Scientist: The target is a sugar O-acetyltransferase from Actinomycetes.

Target sequence: MNLTSRLNGLPFDDLDARRTVLTEIFGQPIPDSLSILPPFYCDYGLGASFGEHVFINQGCFFLDYGGIAIGDRVLIGPRVTLSTAGHPVELDERYDFITHAPIVIEDDVWIGAAATVTPGVTIGHGSVVGAGAVVARDVPPLSVVTATSAVERKRLKPASPTTGTAAGAVPDG

Starting nanobody, numbered sequentially along its chain: QLQLVESGGGLVQAGGSMRLSCAASRNIERDEMGWHRQAPGKQRELVAKILGSVAFYADSVKGRFTISRDNTKNTVYLQMNSLKVEDTAVYYCAAWDGYEGLVYWGQGTQVTVSS

Colleague: The structures and binding effects are all computed, and would need experiments to confirm them.

Scientist: The binder's Leu51, in CDR2, rests against target Gly67, Ile68, Ala69 and Pro102. What happens to binding with Leu51Ile?

Colleague: It probably deteriorates, so leucine stays. The variant has no reliable modelled pose, but I suspect that branching closer to the backbone fits this patch less well.

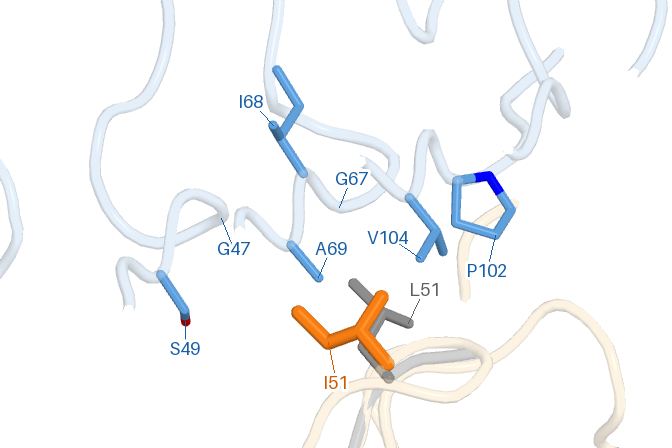
Leu51Ile, with the old side chain in gray, the new one in orange and target residues, including Gly67, Ile68, Ala69 and Pro102, in blue. These views use one predicted model apiece and draw its polar contacts as dashes; the text follows the consensus of the predictions, so the two can differ.

Scientist: Nearby, the binder's Val54 touches target Ala69, Val104 and Glu106. What is the net effect of Val54Ile?

Colleague: Essentially none is predicted, and valine stays. Isoleucine keeps Ala69 and Val104 and trades Glu106 for the target's Ile70 and Gly71. The extra carbon seems to shift the packing without improving it.

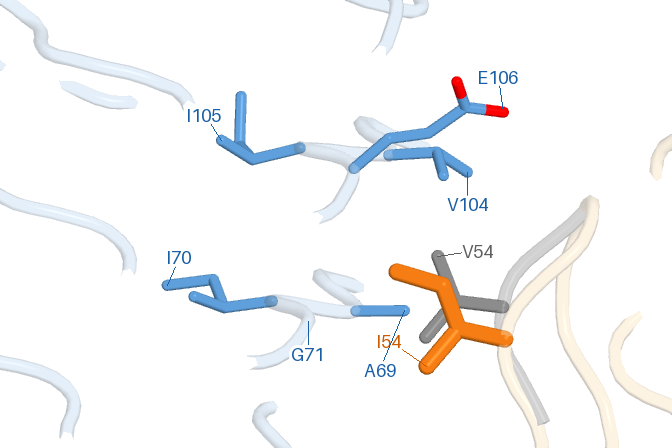
Val54Ile beside target Ala69, Ile70, Gly71, Val104 and Glu106.

Scientist: The binder's Ser53 hydrogen-bonds to target Glu106. Does Ser53Tyr push affinity up or down?

Colleague: Down, by the prediction, so we keep serine. Where this variant would sit is uncertain. Tyrosine also has a hydroxyl, but holds it much farther out, perhaps too far to make the same bond.

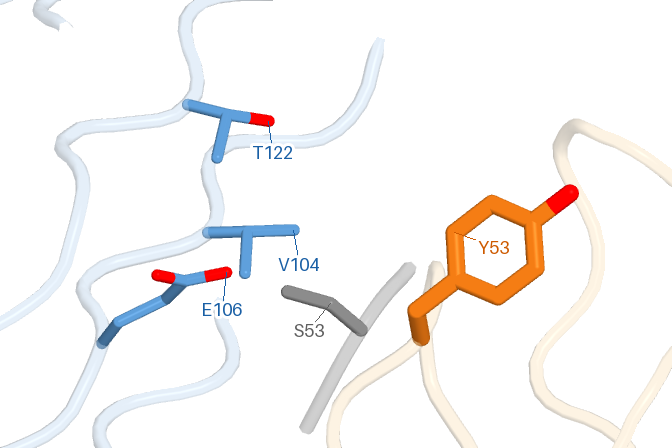
Ser53Tyr overlaid on the working design's pose, near target Val104, Glu106 and Thr122.

Scientist: In CDR1, Arg30 lies against target Pro102 and hydrogen-bonds to the backbone of target His100. Is Arg30Ser an upgrade?

Colleague: No, a predicted downgrade, and arginine remains. The new contacts can't be read with confidence, though serine is plausibly too short to reach that target loop.

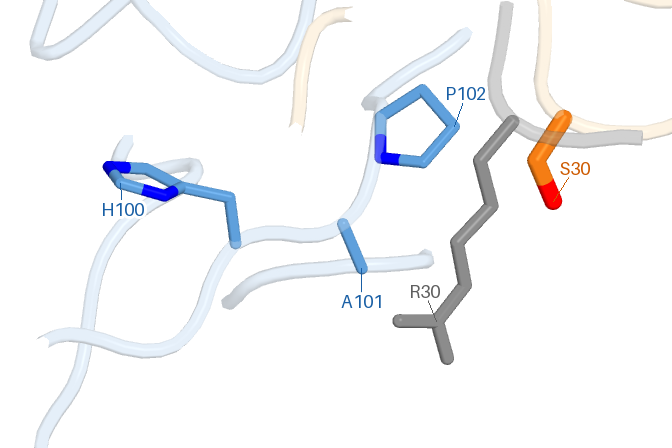
Arg30Ser with target His100, Ala101 and Pro102.

Scientist: In CDR3, Glu100 only grazes target Tyr65. Is binding gained or reduced with Glu100Ser?

Colleague: Gained, in the prediction, and this becomes the working design. Ser100 has no consistent target contact. Elsewhere, the binder's Trp96 picks up target Gly67, while its Gly101 loses a backbone hydrogen bond to Tyr65. Those contacts don't clearly explain the gain; shedding an unpaired charge near the interface may help.

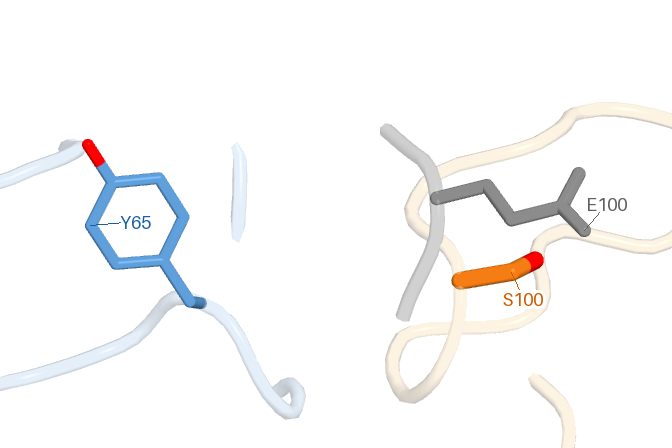
Glu100Ser next to target Tyr65.

Scientist: The binder's Gly98 brushes target Tyr65, Gly66 and His100. What happens when CDR3 carries Gly98Asp?

Colleague: Binding probably deteriorates sharply, so glycine stays. No dependable pose emerges. Glycine takes little room and allows unusual backbone turns, and the loop may need either property here.

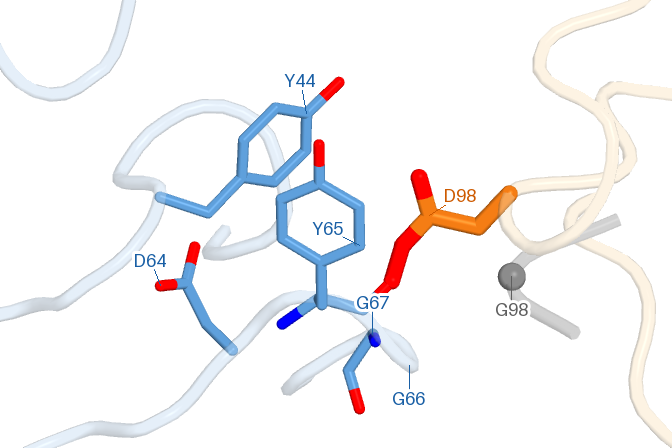
Gly98Asp near target Tyr44, Asp64, Tyr65 and Gly66.

Scientist: The binder's Trp96 now lies against target Tyr44, Gly47, Tyr65 and Gly67. What is the net effect of Trp96Arg?

Colleague: A net gain in predicted binding, so it joins Glu100Ser in the working design. Arginine keeps the contact with Tyr44, gives up the other packing and hydrogen-bonds to the backbone of Tyr65. I infer that this target loop is better served by a well-placed hydrogen-bond donor than by a broad ring.

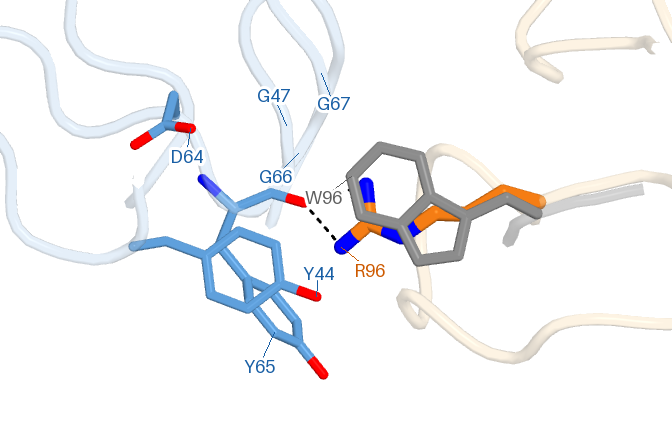
Trp96Arg among target Tyr44, Gly47, Tyr65 and Gly67.

Scientist: With that arginine in place, the binder's Gly98 lightly touches target Gly66 and His100. Does Gly98Asp move affinity up or down in this setting?

Colleague: Down is the expectation, and we retain glycine. Aspartate does settle against target Pro102, but proline offers its charge no partner, so the contact may not repay the lost room or flexibility.

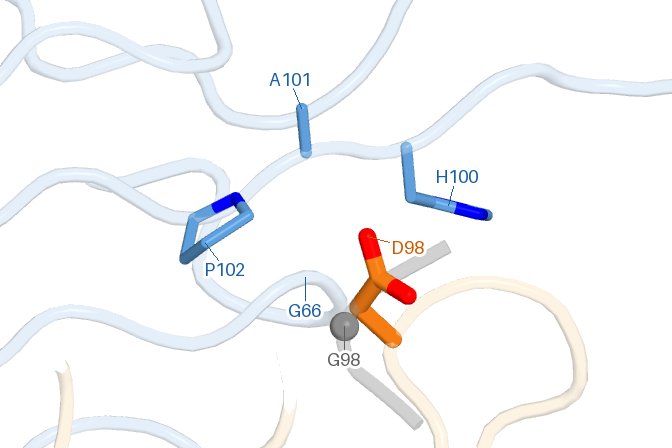
Gly98Asp with target Gly66, His100, Ala101 and Pro102.

Scientist: Back in CDR2, Lys49 hydrogen-bonds to target Gln28 and Ser49. Is Lys49Thr an upgrade?

Colleague: No, it is computed to be a large downgrade, so lysine stays. The variant can't be placed reliably. Lysine carries its amino group on a long, flexible chain, and threonine probably cannot span the distance to those two polar partners.

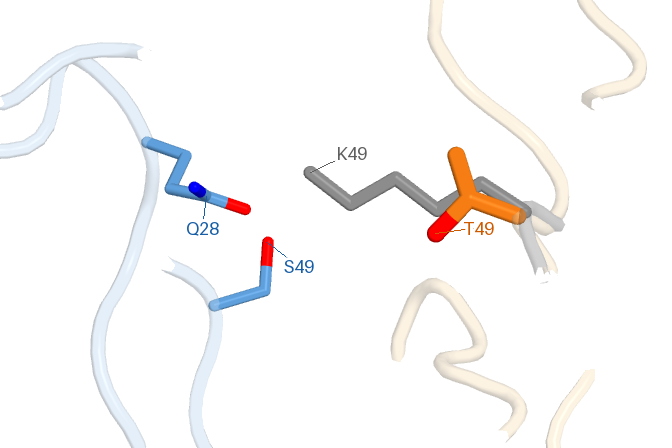
Lys49Thr overlaid on the working design's pose, beside target Gln28 and Ser49.

Scientist: The binder's Phe56 covers Ser49, Phe50 and Ala69 on the target's strands. Is binding gained or reduced with Phe56Glu?

Colleague: Greatly reduced, the prediction says, and phenylalanine is kept. There is no trustworthy pose to inspect. A likely cause is that glutamate removes the ring's packing and brings a charge that is costly to bury against a largely nonpolar patch.

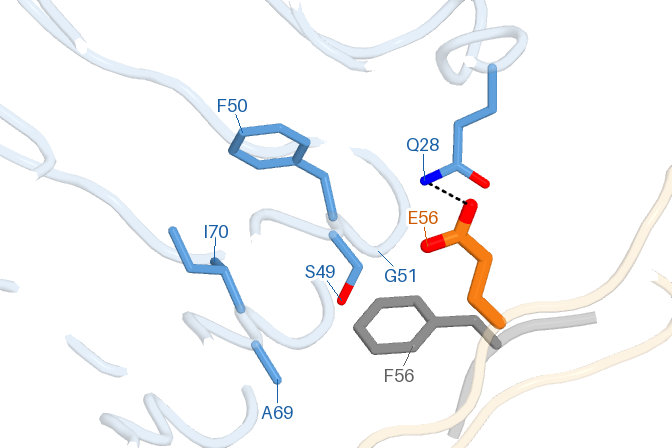
Phe56Glu near target Ser49, Phe50 and Ala69.

Scientist: The binder's Leu51 still sits among target Gly67, Ile68, Ala69 and Pro102. What happens with Leu51Tyr?

Colleague: Binding probably deteriorates a great deal, so the working design is unchanged. The variant's placement is unclear, but a rigid ring with a polar tip may be too bulky for the space between the target's strand and Pro102.

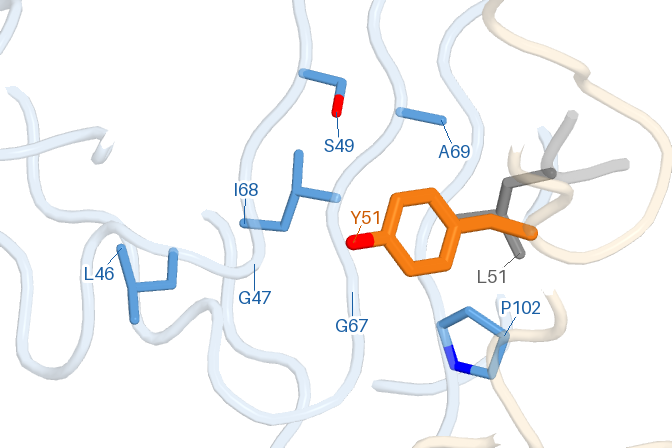
Leu51Tyr among target Gly67, Ile68, Ala69 and Pro102.

Scientist: With that leucine making the same contacts, what is the net effect of Leu51Ile now that the working design has Arg96 and Ser100?

Colleague: A large net loss in modelled binding, and leucine stays. Isoleucine holds on to target Ala69 alone. Since the two side chains are equal in size and both hydrophobic, this points to shape as what matters here.

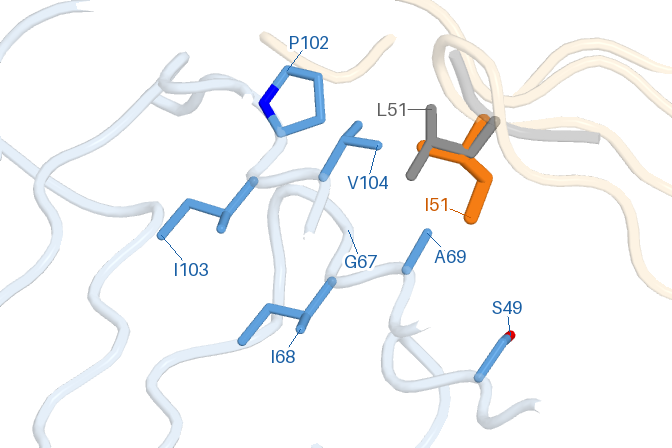
Leu51Ile with target Gly67, Ala69, Pro102 and Val104.

Scientist: The binder's Arg96 leans on target Tyr44 and bonds to the backbone of target Tyr65. In your view, does Arg96Lys push affinity up or down?

Colleague: Down, as computed, so arginine remains. Lysine preserves the charge and the backbone hydrogen bond but loses Tyr44. Arginine's flat guanidinium group may fit this loop better than lysine's small amino tip.

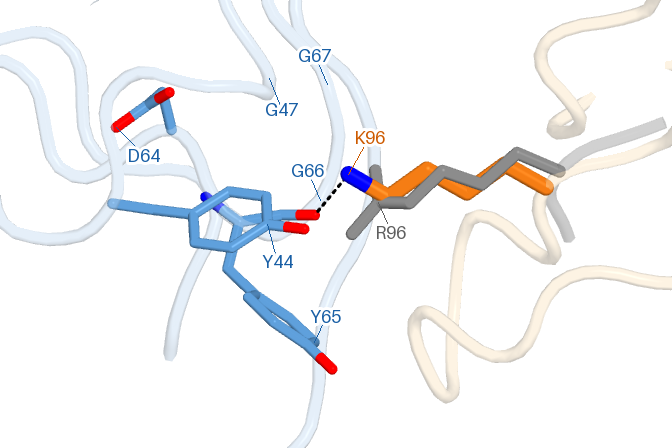
Arg96Lys beside target Tyr44, Asp64 and Tyr65.

Scientist: Tyr99 in CDR3 makes only glancing contact with target Thr99 and His100. Is Tyr99Ser an upgrade?

Colleague: Yes, a predicted upgrade, and it enters the working design. Serine just skims the target's Tyr65 and His100, so direct contacts don't account for the result. Possibly the loop settles more easily without a large, little-used ring.

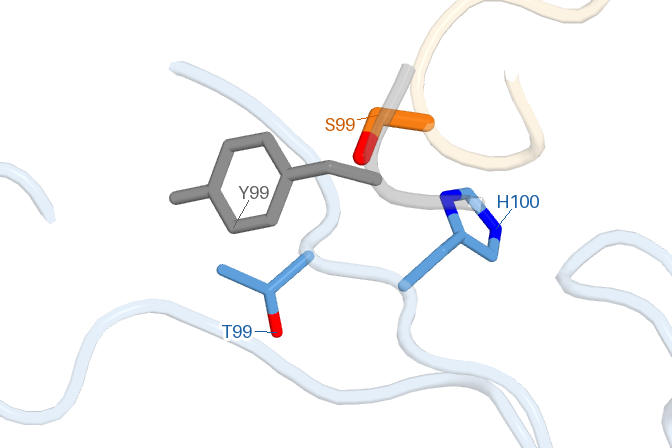
Tyr99Ser near target Thr99 and His100.

Scientist: The binder's Phe56 still lies across target Ser49, Phe50 and Ala69. Is binding gained or reduced with Phe56Ser?

Colleague: It is expected to be reduced, so phenylalanine stays. Serine keeps only a faint contact with target Ser49. The binder's Val54 gains target Gly71, but its Lys49 loses the hydrogen bond to Ser49. As an uncharged replacement also falls short, the ring itself seems important, perhaps partly for steadying its neighbours.

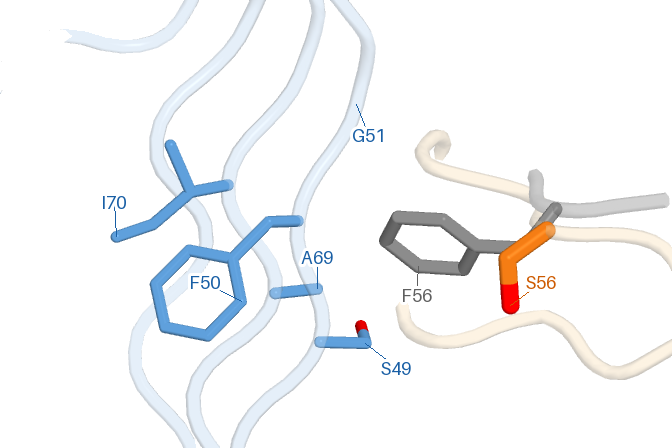
Phe56Ser with target Ser49, Phe50 and Ala69.

Scientist: In the current working design, Arg96's steady contact is its hydrogen bond to the backbone of target Tyr65. What happens with Arg96Phe?

Colleague: Binding probably falls steeply, and we keep arginine. Phenylalanine scarcely reaches target Tyr44 and Tyr65, and its side chain cannot donate that bond. A backbone hydrogen bond that the binder's Ser100 now makes to Tyr65 disappears too, suggesting that arginine helps position the rest of CDR3.

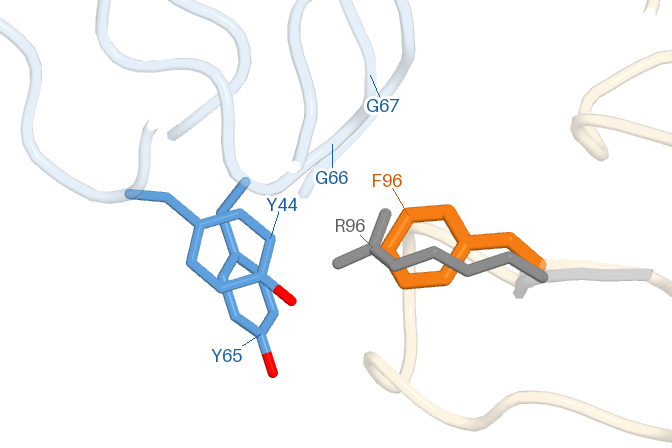
Arg96Phe beside target Tyr44, Tyr65, Gly66 and Gly67.

Scientist: Val103 in CDR3 has no lasting contact with the target. What is the net effect of Val103Asp?

Colleague: Predicted binding stays about level, and valine is retained. Aspartate makes no lasting contact either, which is presumably why such a different side chain is tolerated.

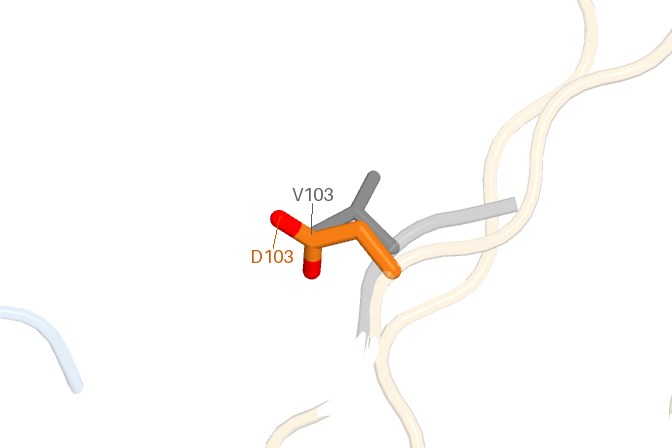
Val103Asp, with no target residue close enough to be drawn.

Scientist: Which design comes out best overall?

Colleague: The one carrying Trp96Arg, Tyr99Ser and Glu100Ser. Its predicted binding is far better than the starting nanobody's, and its interface is modelled with confidence.

Final sequence: QLQLVESGGGLVQAGGSMRLSCAASRNIERDEMGWHRQAPGKQRELVAKILGSVAFYADSVKGRFTISRDNTKNTVYLQMNSLKVEDTAVYYCAARDGSSGLVYWGQGTQVTVSS

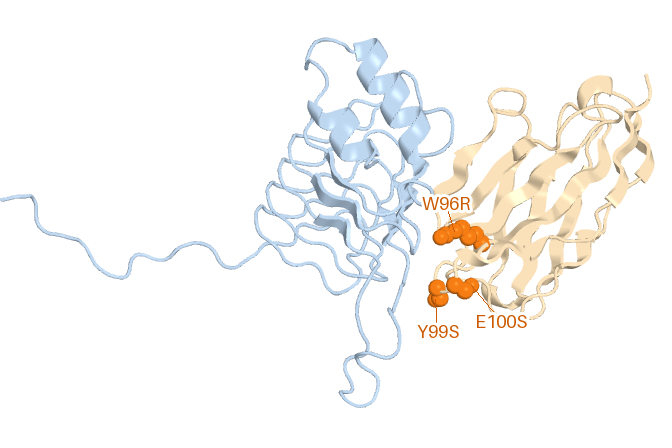
The whole final complex, with the target in pale blue, the binder in pale orange and the side chains that differ from the start as orange spheres.

Scientist: So what does this target want from a binder?

Colleague: The predictions favor a closely fitted hydrophobic patch on CDR2, with Leu51, Val54 and Phe56 gathered around target Ala69. That means leucine's particular shape at 51, valine or isoleucine at 54, and the aromatic ring at 56.

Around that patch, they favor polar side chains of suitable reach: a long Lys49 for target Gln28 and Ser49, a small Ser53 for target Glu106, and Arg30 extending to target Pro102. The framework's Lys62 forms a salt bridge with target Glu52, though no variant tests its worth.

In CDR3, they favor arginine at 96, bonding to the backbone of target Tyr65, along with glycine at 98 and serines at 99 and 100, the last also reaching Tyr65 through a backbone hydrogen bond.

They argue against shortening binder residues 30 or 49, putting isoleucine at 51 or tyrosine at 51 or 53, removing the ring at 56, using lysine or an aromatic at 96, and placing aspartate at 98.